A single tryptophan, set on a helix among leucines and phenylalanines, distinguished the binding site on the addiction module toxin RelE from Pseudomonadota. The binder was a 121-residue nanobody, numbered sequentially along its chain. All structures and outcomes described here were computed predictions, and none was verified by measurement.

Target sequence: MSFNLKFKEEALREWHQLDSGVRQQFKRKLTERLLNPHVPAAKLSGQKDRYKIKLRTVGYRLVYEVRDAELIVLVVAVGKRERNAVYKNAARR

Starting nanobody: QVQLVESGGGSVQAGGSLRLSCAASGVTSSILAMGWFRQAPGKQREFVAAISISSGRTYYADSVKGRFTITRDNAKNTMYLQMDSLKPEDTAVYYCNALVDSRVVVIAAYWGQGTQVTVSS

Structure prediction before any mutation:
Amino acid sequence: MSFNLKFKEEALREWHQLDSGVRQQFKRKLTERLLNPHVPAAKLSGQKDRYKIKLRTVGYRLVYEVRDAELIVLVVAVGKRERNAVYKNAARR
Amino acid sequence: QVQLVESGGGSVQAGGSLRLSCAASGVTSSILAMGWFRQAPGKQREFVAAISISSGRTYYADSVKGRFTITRDNAKNTMYLQMDSLKPEDTAVYYCNALVDSRVVVIAAYWGQGTQVTVSS
Repeated sequence: MSFNLKFKEEALREWHQLDSGVRQQFKRKLTERLLNPHVPAAKLSGQKDRYKIKLRTVGYRLVYEVRDAELIVLVVAVGKRERNAVYKNAARR
Repeated sequence: QVQLVESGGGSVQAGGSLRLSCAASGVTSSILAMGWFRQAPGKQREFVAAISISSGRTYYADSVKGRFTITRDNAKNTMYLQMDSLKPEDTAVYYCNALVDSRVVVIAAYWGQGTQVTVSS
């Protein structure tokens, strides 16, 4: 079984608030991560199996968690990069 | 309903070649990526190769780089895995996988039923 994409409830709300162009960019990146979600260069320290996706041109970040036993990629937070809000929100979720 | 059908599996001697095919049907949304996974007896399913449809980029597990080549026929929604220089450790059931755009779950994953590849010493 491949990894299934799921969203935490607050991350899904944040996802729907994105402009359609930003959602499309994240979807392209998520597609690649669903094929191989353990990306060492994107791994967040201090958090088990959590990784970041950056959209540098538009200043957006997404944090996901990999649950290998369940084959899930779980989106934990998404939003603009401002003052590390995305990472702080992900840490509380 | 999305269906993925694998073909091309079989038995070969070490050093031989096989070509797997995966045909997608019933797809009403965009296919975003297609790939191959394999599972040997007593082991977890592992990634083999994939192709992103939008970028055309290909991805390979280290264990198959230089021996396997993934390609796609856009006109037929069909993906191929050319497997050369086969080794006994390549013995497994090979599964086709597709990631499809979805309004409900953002990206939906679909699997084929699997095709057996057996490589004898």

The starting design reached this residue, Trp15, with its CDR3 loop, which also formed a salt bridge from Asp101 to target Lys27. Each mutant was made from, and compared with, the best design so far, termed the baseline. All edits were to the nanobody.

Mutant 1 combined Ala33→Gly in CDR1 with Leu99→Lys and Ile107→Thr in CDR3. Ala33 had touched target Leu35, Leu99 target Thr31, Leu34 and Leu35, and Ile107 target Leu5, Lys27, Leu30, Thr31 and Leu34. In the model, the edits seemed to hurt binding severely. No reliable pose emerged, plausibly because charged and polar groups suited this leucine-rich surface poorly.

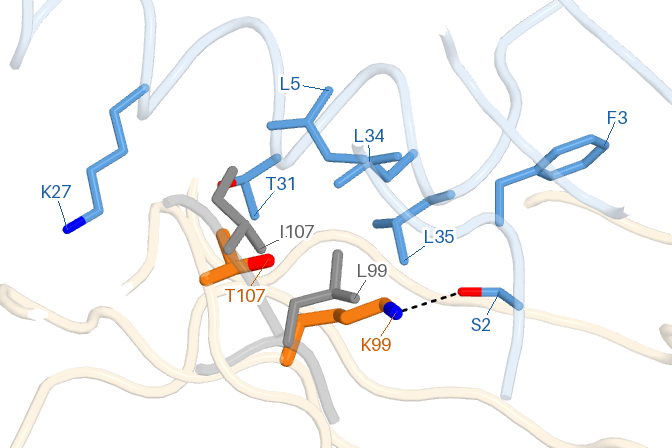
Ile107→Thr and Leu99→Lys near target Leu5, Thr31, Leu34 and Leu35, with old side chains gray, new ones orange and target residues blue. Dashes in these pictures mark polar contacts in a single prediction; the description keeps to bonds found in a majority of the models.

Mutant 2 carried Leu32→Tyr in CDR1 and Ser102→Asp and Val105→Tyr in CDR3. Leu32 had rested against target Lys27 and Thr31, Ser102 had lacked a stable partner, and Val105 had grazed target Leu5. On evaluation, it was predicted to bind about as tightly as the baseline, and was not retained. Tyr32 kept only target Thr31, while the other two positions stayed peripheral, which may explain their tolerance.

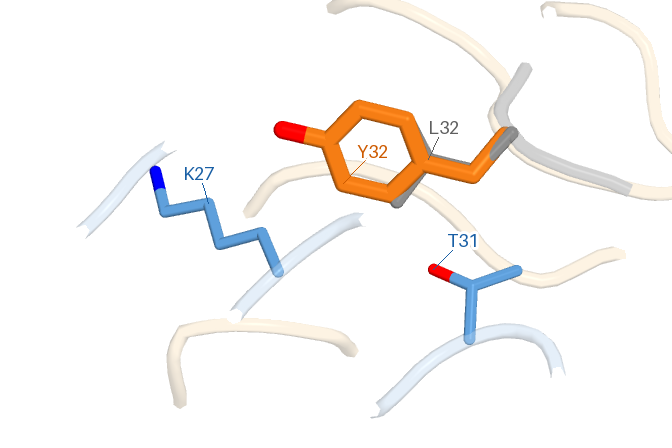
Leu32→Tyr beside target Lys27 and Thr31.

Mutant 3 introduced Asn97→Ser, Val106→Thr and Ile107→Leu in CDR3. Asn97 had hydrogen-bonded to target Ser2, Val106 had contacted target Leu5, Phe7 and Trp15, and Ile107 had sat among the target's leucines. The result amounted to a large predicted loss. The nanobody could not be placed with confidence, perhaps reflecting a hydroxyl beside the aromatic rings or altered branching at position 107.

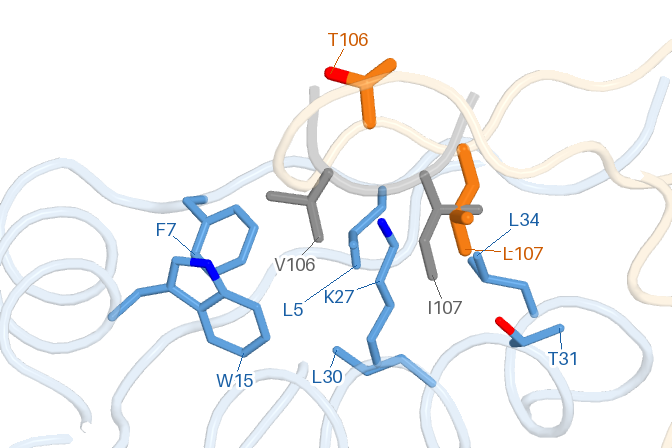
Ile107→Leu and Val106→Thr with target Leu5, Phe7, Trp15 and Leu34.

Mutant 4 paired Val105→Tyr, at the edge of target Leu5, with Val106→Ala, facing target Leu5, Phe7 and Trp15. The pair appeared to weaken modelled binding. Ala106 held both aromatic residues but lost target Leu5, which Tyr105 only brushed, and nanobody Leu32 and Ile107 parted from target Lys27. The smaller side chain may have left the packing incomplete in this background.

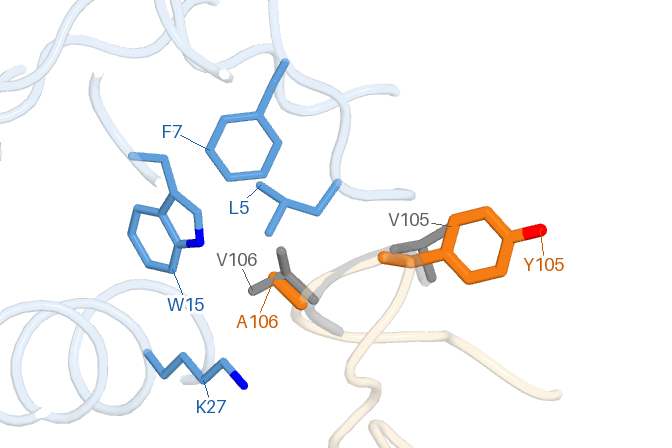
Val106→Ala and Val105→Tyr with target Leu5, Phe7, Trp15 and Lys27.

Mutant 5 joined Leu32→Tyr to Ser52→Asn in CDR2. Leu32 had contacted target Lys27 and Thr31, whereas Ser52 had made no lasting contact. The resulting nanobody was a tighter predicted binder and became the baseline. Tyr32 retained target Thr31, Asn52 skimmed target Thr31, Glu32 and Leu35, and framework Phe47 gained target Met1, although some packing elsewhere on target Lys27, Thr31 and Leu35 disappeared. Because Tyr32 had also featured in the neutral mutant 2, the longer reach of Asn52 was a possible, unproven cause.

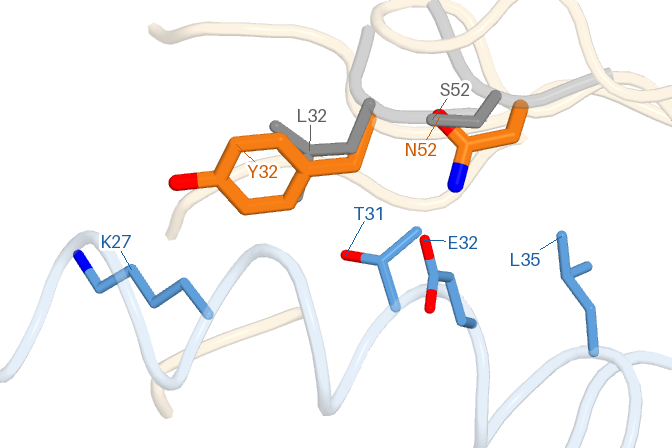
Leu32→Tyr and Ser52→Asn with target Lys27, Thr31, Glu32 and Leu35.

Mutant 6 carried Ala33→Gln and Asn52→Lys. Ala33 had lain against target Leu35, and Asn52 had lightly touched the same helix. The edits registered as a heavy loss for computed binding. No dependable complex formed, possibly because the longer side chains lacked room against that helix.

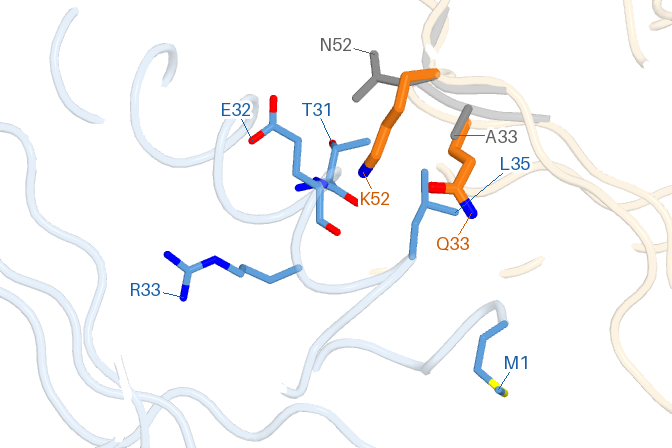
Asn52→Lys and Ala33→Gln, overlaid on the earlier design's pose, with target Thr31, Glu32 and Leu35.

Mutant 7 combined Tyr59→Leu in CDR2 with Val106→Tyr. Tyr59 had covered target Leu35 and Asn36, and Val106 had met target Leu5, Phe7, Trp15 and Lys27. Predicted binding seemed to suffer greatly. The pose was unresolved, but a tyrosine may have been too bulky at position 106, or missed at position 59.

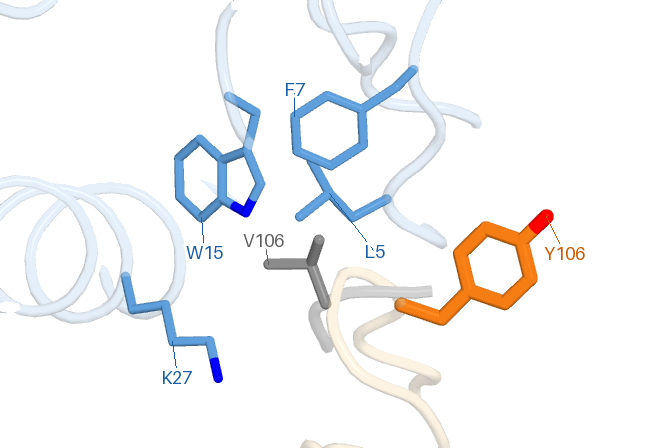
Val106→Tyr with target Leu5, Phe7, Trp15 and Lys27.

Mutant 8 contained Tyr59→His, opposite target Leu35 and Asn36, and Ile107→Val, opposite target Leu5, Leu30 and Leu34. It was computed to be a far looser binder than the baseline. No binding mode was established, and the two smaller side chains may have covered too little nonpolar surface.

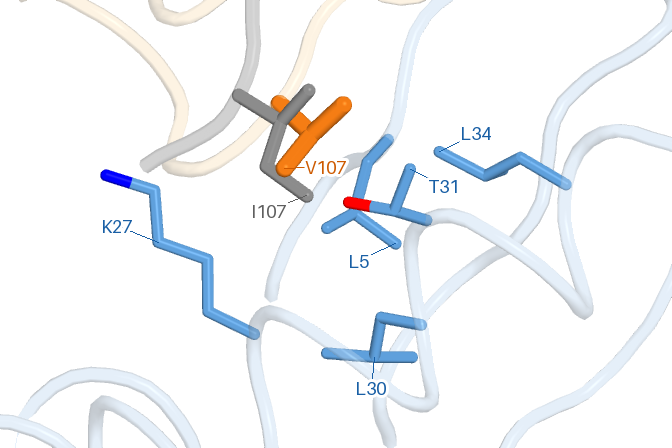
Ile107→Val with target Leu5, Leu30 and Leu34.

Mutant 9 made the edits Tyr32→Val and Ile107→Ser, replacing residues that had touched target Thr31 and the target's leucine cluster, respectively. This represented a major predicted loss. The model offered no trustworthy placement, and serine was probably too small and polar to stand in for isoleucine.

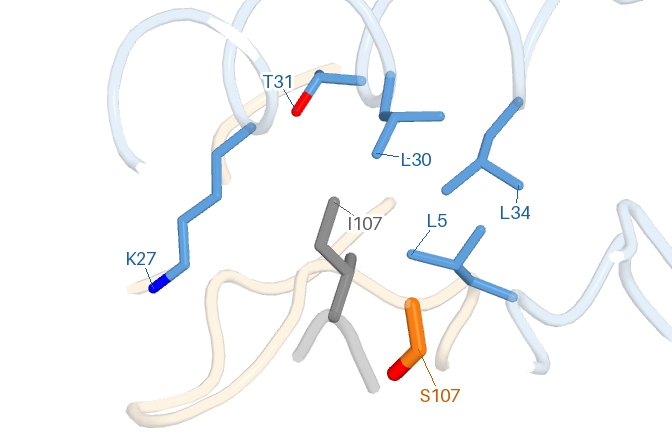
Ile107→Ser with target Leu5, Leu30, Thr31 and Leu34.

Mutant 10 comprised Tyr32→Trp, Leu99→Ser and Val106→Ile. Tyr32 had contacted target Thr31, Leu99 target Leu34, and Val106 the patch around target Trp15. The set appeared to impair modelled binding sharply. Without a credible pose, crowding at positions 32 and 106 could not be separated from lost hydrophobic contact at 99.

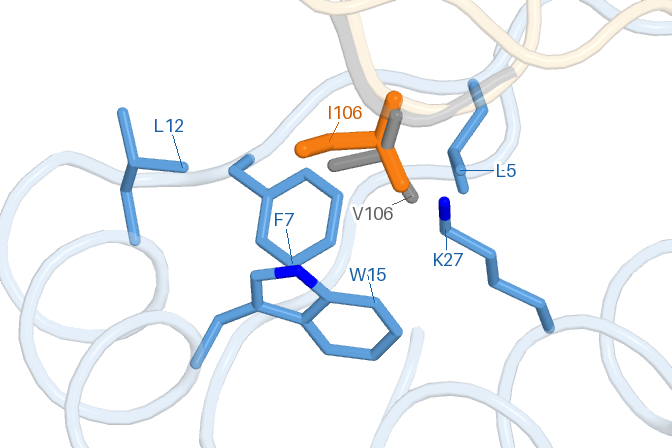
Val106→Ile with target Leu5, Phe7, Leu12 and Trp15.

Mutant 11 paired Ala33→Val, against target Leu35, with Ile107→Met, against target Leu5, Leu30 and Leu34. The product was expected to bind much more loosely than the baseline. Its position on the target was uncertain, and since both edits were nonpolar, shape probably mattered as well as hydrophobicity.

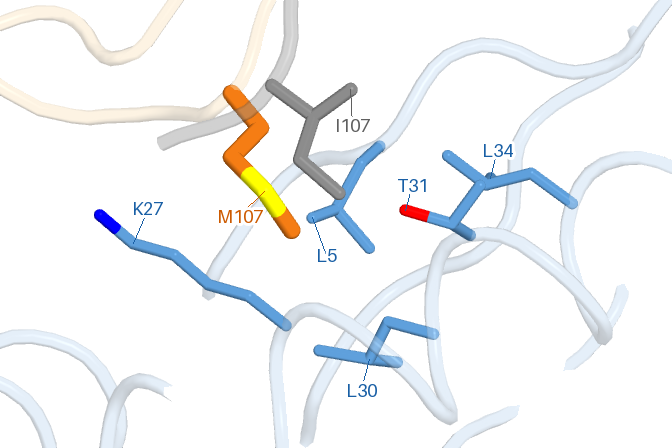
Ile107→Met with target Leu5, Lys27, Leu30 and Leu34.

Mutant 12 combined Val105→Tyr, Val106→Ala and Ala108→Ser in CDR3. Val105 had grazed target Leu5, Val106 had contacted target Leu5, Phe7, Trp15 and Lys27, and Ala108 had lacked a consistent partner. This counted as a predicted gain, and the mutant became the baseline. Tyr105 reached target Leu12, Ala106 kept target Phe7, Trp15 and Lys27, and Ser108 remained free. The backbone of nanobody Val104 gained a hydrogen bond to target His16, and Ile107 regained target Thr31. The edits at 105 and 106 had been unfavorable in mutant 4, so Ser108 or the inherited Tyr32 and Asn52 may have let the loop settle differently.

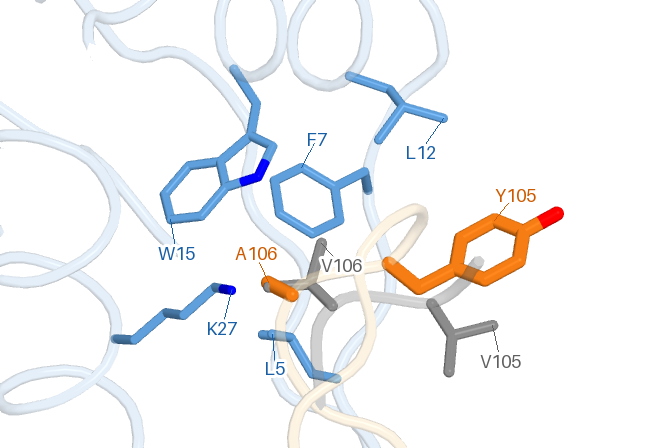
Val106→Ala and Val105→Tyr with target Phe7, Leu12, Trp15 and Lys27.

Mutant 13 carried Leu99→Ala and Ile107→Leu. Leu99 had touched target Ser2 and Leu34, and Ile107 target Leu5, Leu30, Thr31 and Leu34. The pair seemed very damaging to computed binding. No convincing pose was found, suggesting that trimming one side chain and reshaping the other disrupted the central packing.

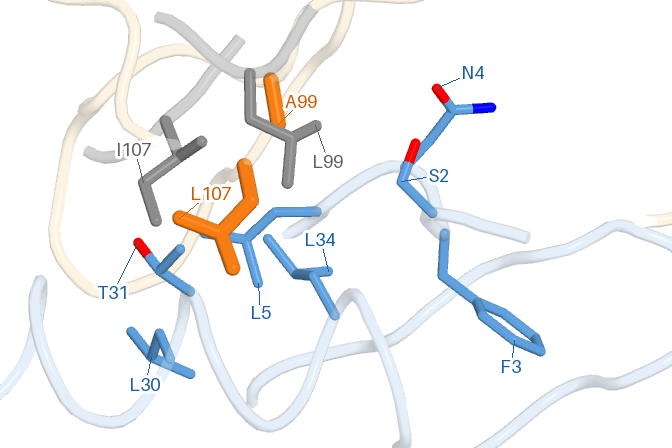
Ile107→Leu and Leu99→Ala, overlaid on the earlier design's pose, with target Ser2, Leu5, Leu30 and Leu34.

Mutant 14 introduced Asn97→Glu, Ser102→Val and Arg103→Tyr in CDR3. Asn97 had leaned on target Met1, while Ser102 and Arg103 had brushed target Lys27 and His16, respectively. Evaluation predicted a far weaker binder than the baseline. New contacts could not be assigned, though burying a charge near the target's N-terminus may have been costly.

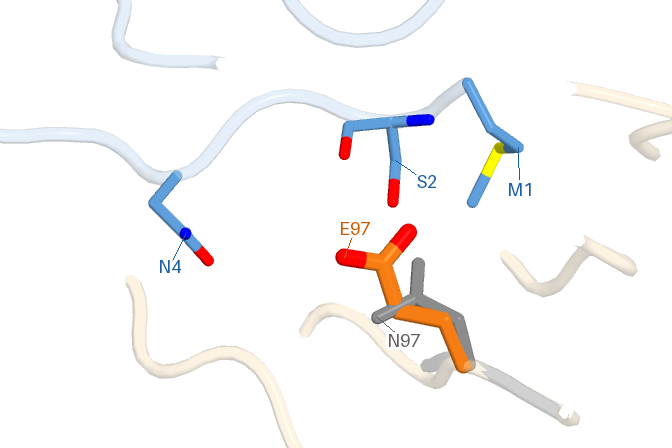
Asn97→Glu, overlaid on the earlier design's pose, with target Met1, Ser2 and Asn4.

Mutant 15 paired Asn97→Ala, next to target Met1, with Arg103→Pro, at the fringe of target His16. The outcome was a gain for modelled binding, and both edits entered the baseline. Ala97 lay against target Phe3, while Pro103 stayed marginal to target His16. A small nonpolar residue may have accommodated the phenyl ring, or proline may have stiffened the loop.

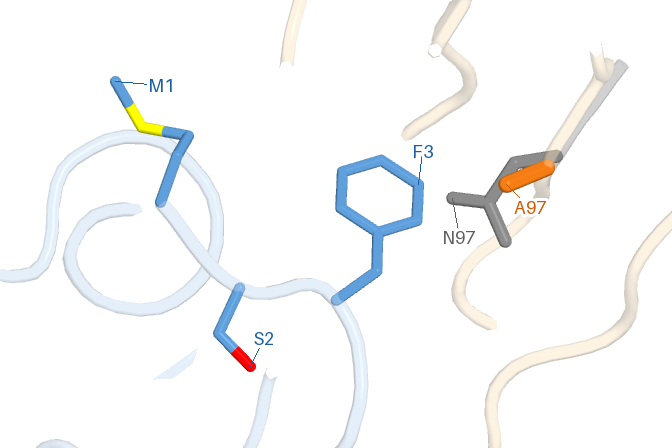
Asn97→Ala with target Met1, Ser2 and Phe3.

Mutant 16 combined Tyr32→Ile and Ala33→Gly, at positions that had contacted target Thr31 and Leu35, respectively. The edits appeared to reduce predicted binding greatly. Ile32 kept target Thr31, but Gly33 scarcely reached that helix. Although Leu99 gained target Leu35 and framework Trp111 gained target Ser2, CDR3 lost its links to target His16 and Leu12. Altered support from CDR1 may have shifted the whole interface.

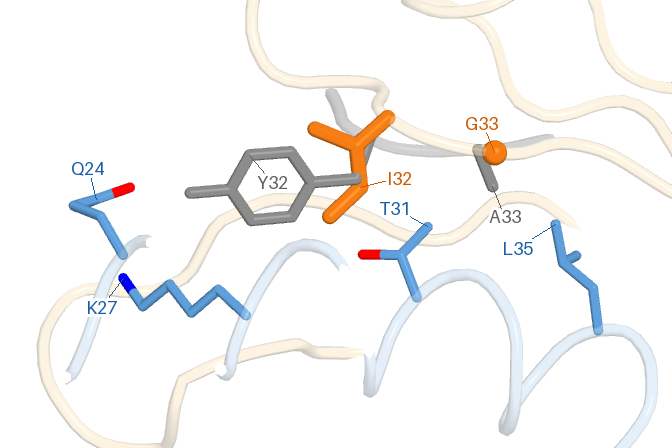
Tyr32→Ile and Ala33→Gly with target Gln24, Lys27, Thr31 and Leu35.

The best design overall was mutant 15, which carried Leu32→Tyr, Ser52→Asn, Asn97→Ala, Arg103→Pro, Val105→Tyr, Val106→Ala and Ala108→Ser. It was predicted to bind far better than the starting design, through a confidently modelled interface.

Final nanobody: QVQLVESGGGSVQAGGSLRLSCAASGVTSSIYAMGWFRQAPGKQREFVAAINISSGRTYYADSVKGRFTITRDNAKNTMYLQMDSLKPEDTAVYYCAALVDSPVYAISAYWGQGTQVTVSS

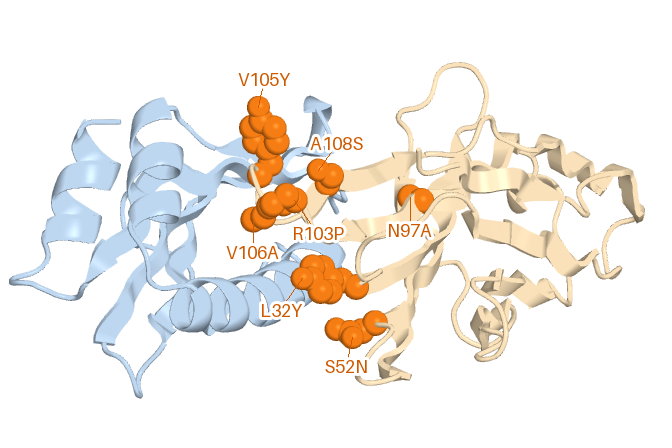
The final complex, with the target pale blue, the nanobody pale orange and side chains differing from the start as orange spheres.

The predictions favored a closely fitted nonpolar core, with nanobody Ile107 against target Leu5, Leu30 and Leu34, Leu99 against target Phe3 and Leu34, and Ala33 and Tyr59 against target Leu35. Target Phe3 was also enclosed by nanobody Phe37, Ala50, Ala97 and Trp111. Near target Trp15, they favored a small Ala106 and an aromatic Tyr105 reaching target Leu12, although this pair helped only in the company of Tyr32, Asn52 and Ser108. Polar links completed the interface, from Asp101 to target Lys27, the Val104 backbone to target His16, and Trp111 to target Asn4.

The predictions disfavored every mutant that replaced nanobody Ile107, Leu99, Ala33 or Tyr59, put a larger or polar residue at position 106, or placed a charge at 97. Because the edits always came in groups, these preferences applied most securely to the combinations tested.